# Substitutions in an antibody Fv against a fungal flavodoxin-like domain

The surface covered by this Fv was a cluster of largely polar loops, flanked by helices that offered a small hydrophobic patch and several charged side chains. It belonged to the flavodoxin-like domain of the bifunctional cytochrome P450/NADPH--P450 reductase from Fusarium oxysporum. Every structure and outcome here came from computational prediction, and none was measured.

Target sequence: MAIFYGSNSGTCEALANRLASDAPSHGFSATTVGPLDQAKQNLPEDRPVVIVTASYEGQPPSNAAHFIKWMEDLDGNDMEKVSYAVFACGHHDWVETFHRIPKLVDSTLEKRGGTRLVPMGSADAATSDMFSDFEAWEDIVL

Starting Fv: VH: QVQLQESGPGLVKPSQTLSLTCSFSGFPLDDPDIGVGWIRQPSGKGLEWLAYIYLNDSKMYNPSLKSRLTISKDTSKNQVSLKITSVTAADTAVYFCARPEDITTDYWGQGTLVTVSS VL: DIQMTQSTSSLSASVGDRVTITCRASQRILNLLAWYQQKPGKAVKLLIYYANNLQSGVPSRFSGSGSGTDYTLTISSLQQEDFATYFCQQAFIDFFTFGQGTKLEIK

Co-folded model of the target and the binder:
């Protein structure tokens, strides 16, 4: 399993690290964690890809901006060998742009031939316990 | 050596816009994980984060204050500015420029007092 | 929204004492917690990050512990220069919330 996170704070990184810590007890042996920009032009095709990311004013996190730009330039079925799942972190007080970047990542990978492993998970810091929302989604992914 | 220096008006009248500038030195803003921004401390209260701005112009705002806050940067001058609109007495505080890295704020300025009074 | 509560606003202690300062989060924060020291006339100083990691240049008498919602800063043998206000801070939700501070005073 390869886990990539995008956030300006530690939020998505902490969730990504928690997923990596939980993965071995569910049969995943070679789990890696890194910032989302490291996956630019380098999404693994030999193992599940998990992306934990956020939006800030409808824009990508500082450590995901190059990956998002690369994704917008994809064509055809460039992602046909990629299996993926996305989790979105956010706060619904930004209603107009709520989860725009995670939604963009999730829909673009499917449009380019990628296999969605589970529906996109989401959390809303304004209304719920974010970690409980993550745990519920994690139980489906693992 | 890392330095952060706040500049502000000292006194602002209610309903006006508060403008603050931070001049920073000793580091380039060239790491996506490093930002610059603002934290304040009202008298007799704790610290309150306001806003951070990062390399790719990515911005984070305190959700409870977002409608009144604007953060911007001028990388040619190594400056970050904050504006707070429609100020009230509740905005009286010491304002700190700060440098976040990951989950922490590892460098803070000395702070500048801003008083909102008629 | 996450609230950070430091139940003690002021604490009196003597040089040499073992001092503990507590911080409670309103929900689990996955150890995304930092401790800061504030002295009059000086810049705020980061002491502890990720709940229990000591920042470079901070004396080893400072330590952090805790998990889930409950976190503690400990000073094992209080020194003259340690009289200050101490703040906790969480960064789990994509905004930063501080406790209201604990002022440590000479007895």
């Amino acid at each position: 399993m390869a886990i990539f996170y995008g956030s300006n704070s530690g939020t998505c990184e902490a969730l990504a690290n928690r997923l990596a810590s939980d993965a071995p007890s569910h049969g995943f042996s070679a789990t890696t964690v890194g910032p989302l920009d490291q996956a630019k032009q380098n999404l693994p095709e030999d193992r599940p890809v998990v992306i934990v990311t956020a939006s800030y004013e409808g824009q990508p996190p500082s450590n995901a901006a190059h990956f998002i730009k690369w994704m917008e330039d994809l064509d055809g079925n460039d992602m046909e060998k990629v299996s993926y799942a996305v989790f979105a972190c956010g706060h619904h007080d930004w209603v107009e742009t709520f989860h725009r970047i995670p939604k963009l990542v999730d829909s673009t990978l499917e449009k380019r031939g990628g296999t969605r492993l589970v529906p996109m998970g989401s959390a809303d810091a304004a209304t719920s316990d974010m970690f409980s929302d993550f745990e519920a989604w994690e139980d489906i992914v693992l | 050596q890392v330095q952060l220096q706040e500049s502000g008006p000292g006194l602002v009248k209610p309903s006006q816009t508060l403008s603050l500038t931070c001049s920073f030195s000793g580091f380039p803003l060239d790491d996506p994980d490093i930002g610059v921004g603002w934290i304040r401390q009202p008298s007799g209260k704790g610290l309150e984060w306001l806003a951070y701005i990062y390399l790719n112009d990515s911005k984070m705002y305190n959700p409870s204050l977002k409608s009144r806050l604007t953060i911007s940067k001028d990388t040619s001058k190594n400056q970050v500015s904050l504006k707070i609109t429609s100020v009230t007495a509740a905005d009286t505080a010491v304002y700190f420029c700060a440098r976040p890295e990951d989950i922490t704020t590892d460098y803070w300025g000395q702070g500048t007092l801003v008083t909102v009074s008629s | 929204d996450i609230q950070m509560t430091q139940s003690t606003s002021s604490l009196s202690a003597s040089v040499g004492d073992r001092v503990t300062i507590t911080c409670r989060a309103s929900q689990r924060i996955l150890n995304l917690l930092a401790w800061y020291q504030q002295k009059p006339g000086k810049a705020v100083k980061l002491l502890i990050y990720y709940a229990n990691n000591l920042q470079s240049g901070v004396p080893s008498r400072f330590s952090g512990s805790g998990s889930g919602t409950d976190y503690t800063l400990t000073i094992s043998s209080l020194q003259q220069e340690d009289f200050a206000t101490y703040f906790c801070q969480q960064a789990f939700i994509d905004f930063f919330t501080f406790g209201q501070g604990t002022k440590l005073e000479i007895k």

Numbering runs sequentially along each chain and follows no antibody scheme. Binder residues carry a VH or VL label, and residues without one belong to the target. Each variant was built on the running best and compared with it, beginning with the starting Fv.

## VH Lys59Trp / VL Gln27Gly

This pair ranked far worse than the starting Fv. VH Lys59, in CDR-H2, had only grazed target Tyr56, while VL Gln27, in CDR-L1, had rested against Asp129. The variant could not be placed reliably on the target, so there were no new contacts to interpret. A bulky indole in one loop or a flexible glycine in the other could have been responsible.

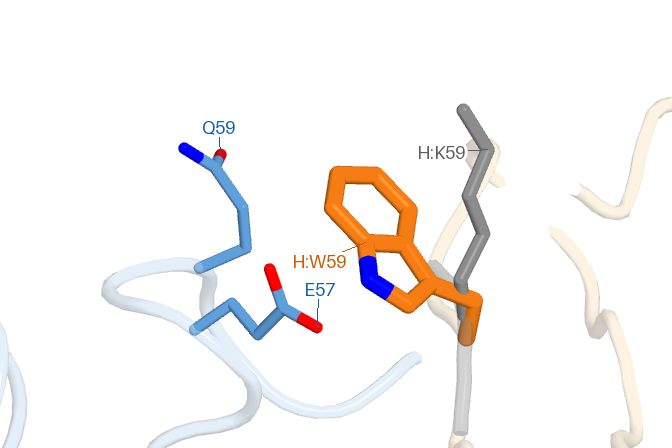
VH Lys59Trp near target Glu57 and Gln59, with the old side chain in gray, the new one in orange and target residues in blue. Here and below, any dashes link polar atoms that lie close in one sampled model; the text goes by what most predictions agree on, which may be fewer bonds.

## VL Ile93Asn

VL Ile93Asn left the ranking about where it was and was not kept. The CDR-L3 isoleucine had lain against target Ala125 and Met130. Asparagine retained Met130 and used its backbone to hydrogen-bond with Thr11 and His91, but neighboring VL Phe92 lost its own backbone bond to Thr11. The gains and losses may simply have canceled.

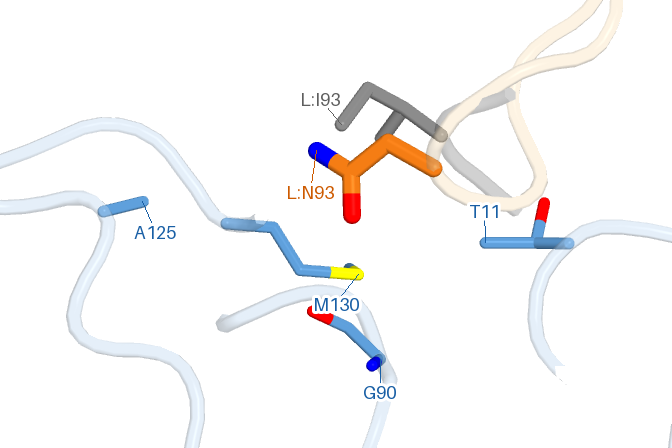
VL Ile93Asn with target Thr11, Gly90, Ala125 and Met130.

## VH Asn56Phe

With VH Asn56Phe, the design again ranked about the same, and the starting Fv remained the running best. In CDR-H2, asparagine had touched target Ser62 and Ala65, whereas the phenyl ring met Ala65 and His66 on a helix. New contacts appeared in VL, while VH Pro32 lost its backbone hydrogen bond to Ser62. There seemed to be room for a ring, though it brought no net benefit.

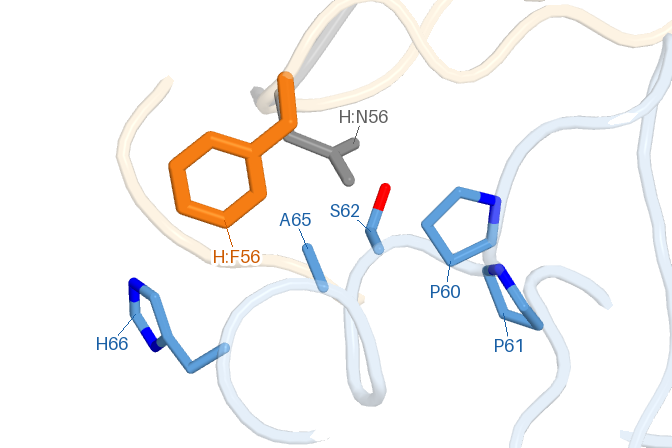
VH Asn56Phe beside target Ser62, Ala65 and His66.

## VH Asp102Gly

The VH Asp102Gly variant ranked level with the running best and was set aside. This CDR-H3 aspartate had sat close to target Glu13, another negative charge. Glycine removed that pairing and only skimmed Asn8, Ser9 and Gly10. VH Ile103 gained a backbone-to-backbone hydrogen bond with Ser9, but VL Phe92 lost its bond to Thr11, which may have offset any electrostatic relief.

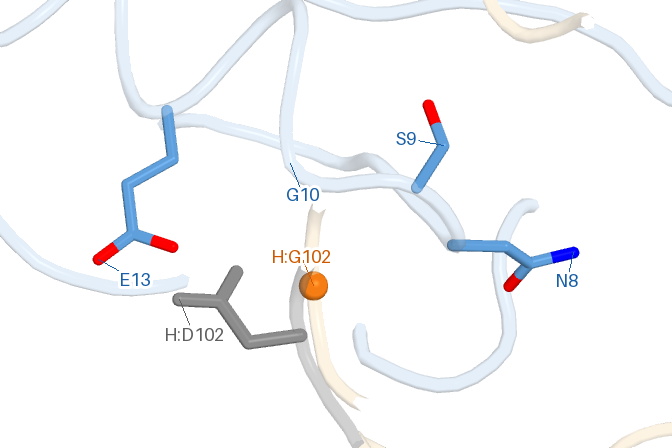
VH Asp102Gly with target Asn8, Ser9, Gly10 and Glu13.

## VH Tyr54Phe / VH Ser58Asn

Together, these CDR-H2 substitutions ranked far worse. VH Tyr54 had leaned on target Asn8 and Ser62, and VH Ser58 had hydrogen-bonded to Asn8 while touching Ser62. No dependable arrangement of the complex emerged afterward. Both changes altered hydroxyl-bearing side chains facing the same polar spot, but this variant alone could not apportion the blame.

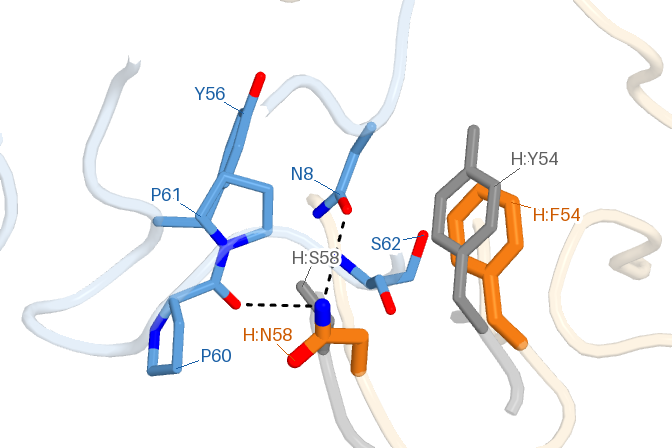
VH Tyr54Phe / VH Ser58Asn near target Asn8, Tyr56, Pro60 and Ser62.

## VH Asn56Tyr / VL Ile93Asn

This combination ranked better, and both substitutions were carried forward. VH Tyr56 kept the asparagine's contacts with target Ser62 and Ala65, and also reached His66 and hydrogen-bonded to it. VL Asn93 gave up Ala125, stayed against Met130 and made a backbone hydrogen bond to Thr11, as did VL Asp94.

Tyrosine offers a ring plus a hydroxyl, which plausibly suited this partly polar site better than phenylalanine had. VL Ile93Asn had been neutral alone, but the tyrosine was never tested without it, so the gain belonged to the pair.

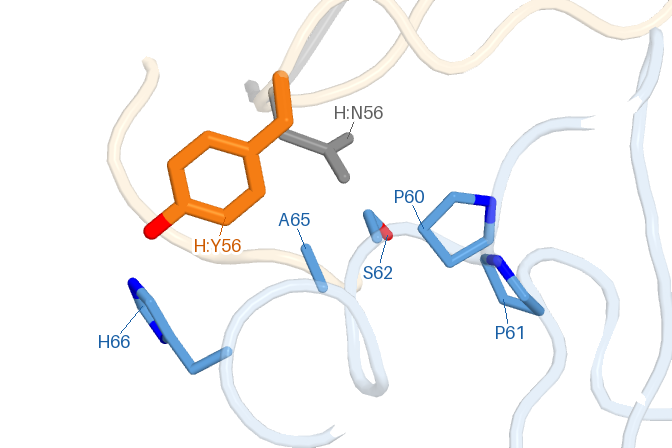
VH Asn56Tyr beside target Ser62, Ala65 and His66.

## VL Leu32Tyr

VL Leu32Tyr ranked far worse than the new running best. The CDR-L1 leucine had sat against target Ala14, and with tyrosine the prediction no longer settled on a trustworthy complex. Contact with an alanine brings a side chain close to the helix backbone, so there may have been too little space for a long, rigid ring.

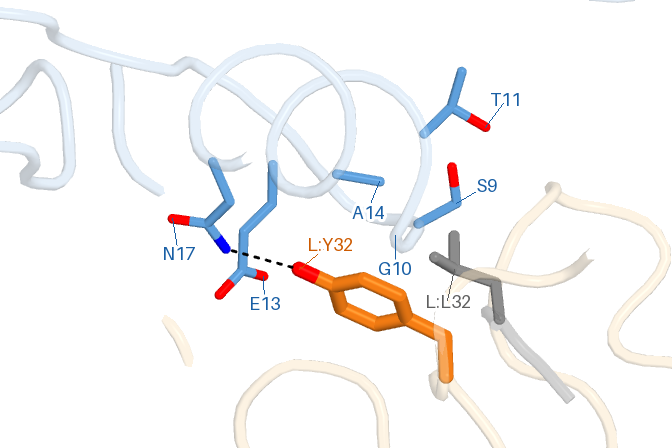
VL Leu32Tyr with target Gly10, Thr11, Glu13, Ala14 and Asn17.

## VL Gln27Asn / VL Leu30Met

The ranking hardly moved with this CDR-L1 pair, and neither substitution was kept. VL Asn27 hydrogen-bonded to target Asp129, which glutamine had merely touched. VL Met30 retained the leucine's contact with Phe131 and exchanged Ala14 for Leu15 and Arg18. Across the interface, VH Tyr56 lost its hydrogen bond to His66, so the result looked like an even trade.

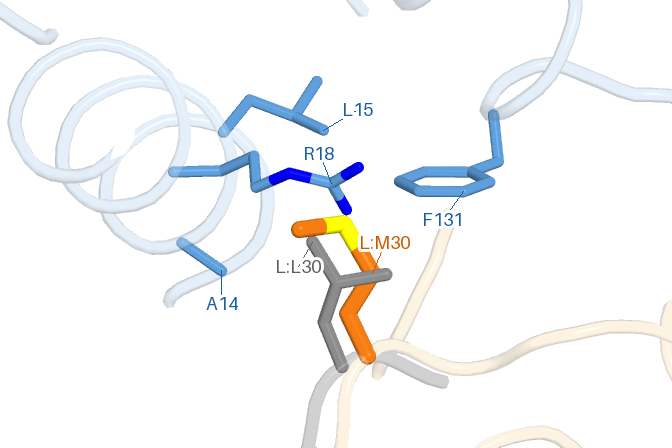
VL Leu30Met among target Ala14, Leu15, Arg18 and Phe131.

## VL Phe95Val

The VL Phe95Val variant ranked better and became the running best. In CDR-L3, phenylalanine had lain against target His91, whereas valine scarcely reached it, and no contacts changed elsewhere. The contacts therefore did not explain the gain. A smaller side chain may have eased crowding or suited the loop's conformation.

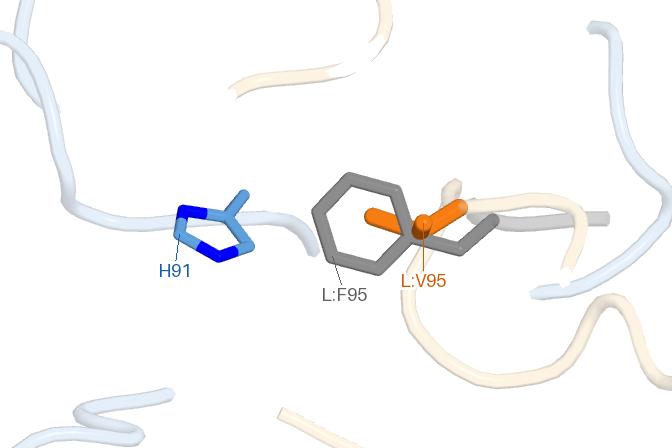
VL Phe95Val next to target His91.

## VH Ser58Asn

On its own, VH Ser58Asn ranked worse. Serine had hydrogen-bonded to target Asn8 and the backbone of Pro60. Asparagine kept the bond to Asn8, switched from Pro60 to Ser62 and touched target Tyr56. Meanwhile VH Tyr56 lost its hold on His66, and VH Pro32 left Asn63. The larger amide apparently found partners at the cost of displacing its neighbors.

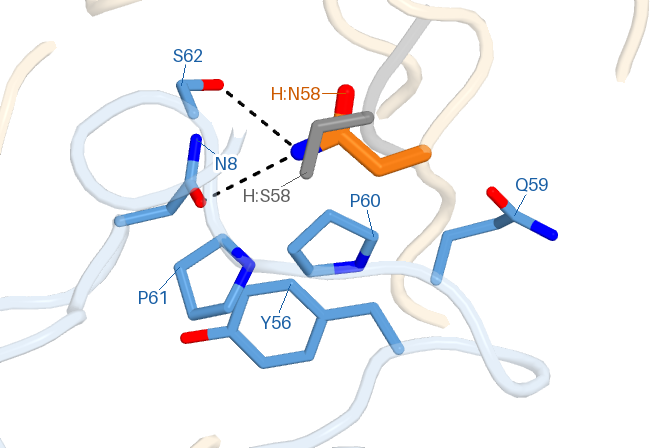
VH Ser58Asn with target Asn8, Tyr56, Pro60 and Ser62.

## VL Leu30Trp

VL Leu30Trp produced a design that ranked far worse. Leucine had contacted target Phe131, and tryptophan added Ala14 and Arg18, including a hydrogen bond to the Ala14 backbone. Despite further gains nearby, VL Gln27 came away from Asp129, VL Arg28 from Phe131 and VH Tyr61 from Glu57. Flexible methionine had been tolerated here as part of a pair, so the rigid indole may have forced the Fv to sit differently.

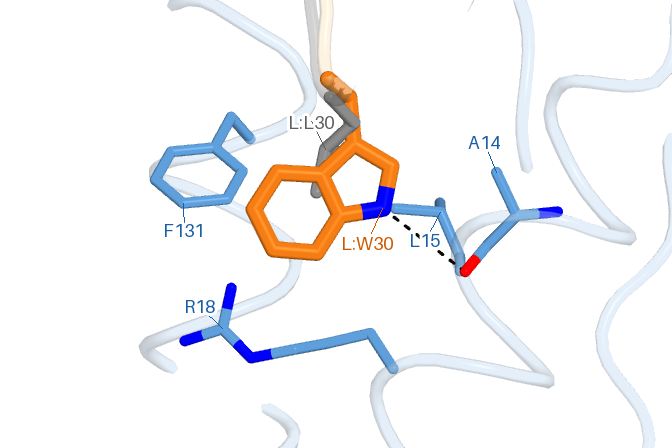
VL Leu30Trp among target Ala14, Leu15, Arg18 and Phe131.

## VH Tyr54Phe / VH Met60Leu

These two substitutions also ranked far worse. In the running best, VH Tyr54 had touched target Asn8, and VH Met60 had stretched across Asn8, Ser9 and Tyr56. The variant's placement was too uncertain to describe. Branched leucine might not have followed methionine's path between the loops, though its effect could not be separated from that of the missing hydroxyl.

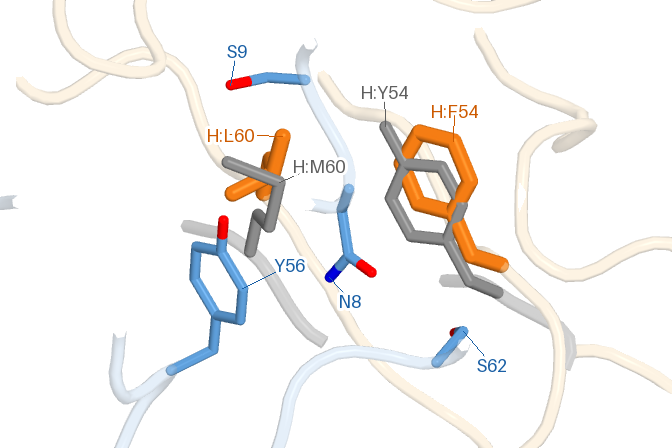
VH Tyr54Phe / VH Met60Leu near target Asn8, Ser9, Tyr56 and Ser62.

## VH Pro32Asn / VH Asp33Leu

This CDR-H1 pair ranked about the same and was not carried forward. VH Pro32 had contacted target Ser62 and Asn63, with a backbone hydrogen bond to Ser62, while asparagine made no lasting contact. VH Leu33 settled against Asn63, which aspartate had only brushed. VH Asp31 gained a hydrogen bond to His66 but approached the like charge of Asp37. This loop seemed able to rearrange at little net cost.

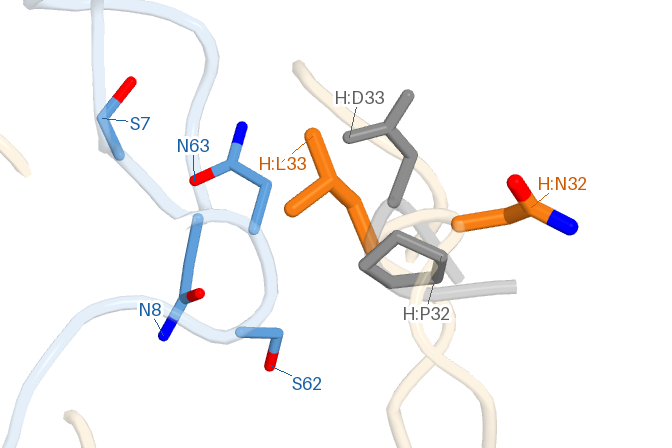
VH Pro32Asn / VH Asp33Leu with target Ser7, Asn8, Ser62 and Asn63.

## VH Tyr54Phe

Taken alone, VH Tyr54Phe probably ranked worse, and tyrosine stayed. Either ring touched target Asn8, so the local contact offered no explanation. Farther away, VH Tyr56 lost its packing against His66 and VL Asp94 lost a hydrogen bond to Thr11, while VL gained contacts with His91 and His92. Any benefit of the hydroxyl may have been indirect.

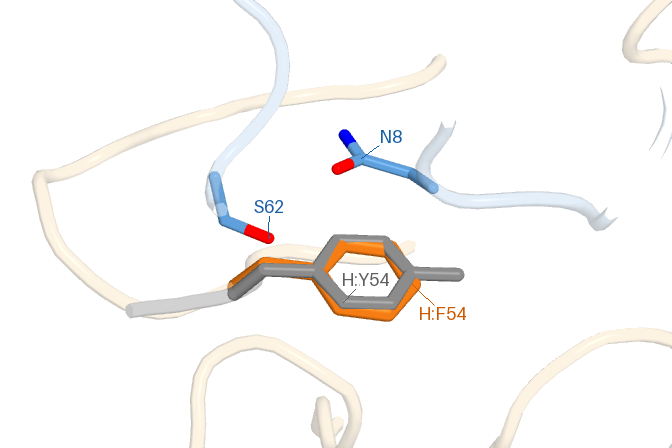
VH Tyr54Phe beside target Asn8 and Ser62.

## VH Met60Val / VH Tyr61Lys

The variant with these adjacent substitutions ranked far worse. VH Val60 still reached target Tyr56 but lost methionine's contacts with Asn8 and Ser9. VH Lys61 stayed against Glu57, as tyrosine had, and added a salt bridge. Among other shifts, VH Ser58 lost its hydrogen bond to Asn8 and gained one to Ser62. The new charge pair may have been outweighed by poorer coverage of Asn8, although neither substitution was tested alone.

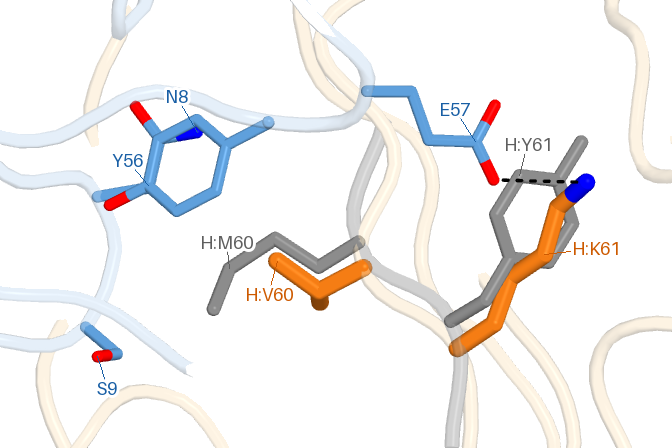
VH Met60Val / VH Tyr61Lys with target Asn8, Ser9, Tyr56 and Glu57.

## VH Asp102Gly

On this running best, VH Asp102Gly ranked slightly better and was kept. Aspartate had again been close to target Glu13, and glycine made only glancing contact with Asn8 and Ser9. Relief of charge repulsion was a plausible reason. The same substitution had been neutral in the starting Fv, so the benefit was small and may have depended on the other changes.

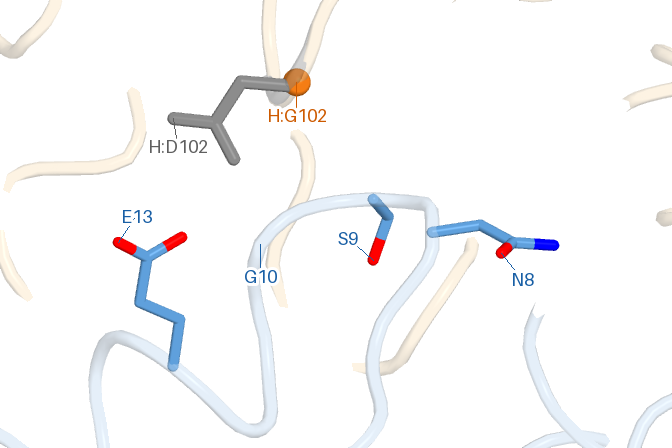
VH Asp102Gly near target Asn8, Ser9, Gly10 and Glu13.

## VH Asn56Tyr / VH Asp102Gly / VL Ile93Asn / VL Phe95Val

The best design overall carried these four substitutions. It ranked far better than the starting Fv, and its interface was predicted with confidence.

Its sequence: VH: QVQLQESGPGLVKPSQTLSLTCSFSGFPLDDPDIGVGWIRQPSGKGLEWLAYIYLYDSKMYNPSLKSRLTISKDTSKNQVSLKITSVTAADTAVYFCARPEGITTDYWGQGTLVTVSS VL: DIQMTQSTSSLSASVGDRVTITCRASQRILNLLAWYQQKPGKAVKLLIYYANNLQSGVPSRFSGSGSGTDYTLTISSLQQEDFATYFCQQAFNDVFTFGQGTKLEIK

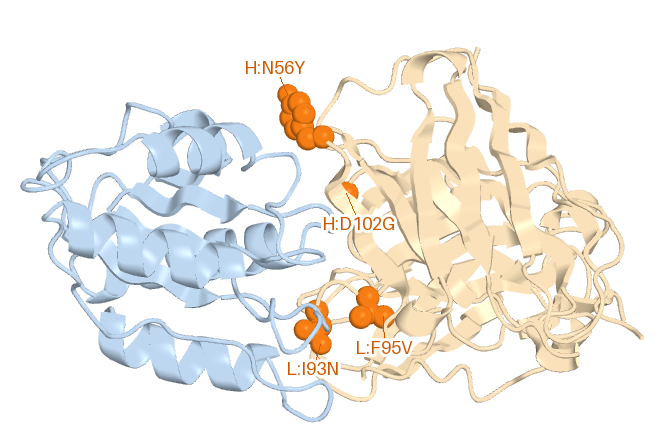
The whole complex, with the target in pale blue, the binder in pale orange and the side chains that differ from the start as orange spheres.

## What this target wanted from a binder

In VH, the predictions favored a CDR-H2 that closely covered target Asn8, with methionine at VH 60, a small serine at VH 58 and probably tyrosine at VH 54. Tyrosine at VH 56, introduced alongside VL Asn93, extended the interface to His66. Framework residue VH Lys66 supplied a salt bridge to Glu57, and glycine at VH 102 was mildly preferred to an acid near Glu13.

In VL, the favored design used the backbone of CDR-L3 to hydrogen-bond with Thr11, while VL Asp94 bonded to Ser9 and Tyr56. VL Phe92 and the leucines at VL 30 and VL 32 covered the hydrophobic patch of Ala14, Leu15, Met130 and Phe131, and VL Arg28 paired with Glu135. Valine was preferred to phenylalanine at VL 95. VH Lys66, VL Arg28, VL Phe92 and VL Asp94 were never varied, so their roles rested on modelled contacts alone.

The predictions argued against large aromatics at VL 30 and VL 32, asparagine at VH 58, the VH Lys59Trp / VL Gln27Gly pair, and both pairs that put a branched residue at VH 60. For predicted binding, an extra hydrogen bond or salt bridge counted for little when the surrounding contacts were lost along the way.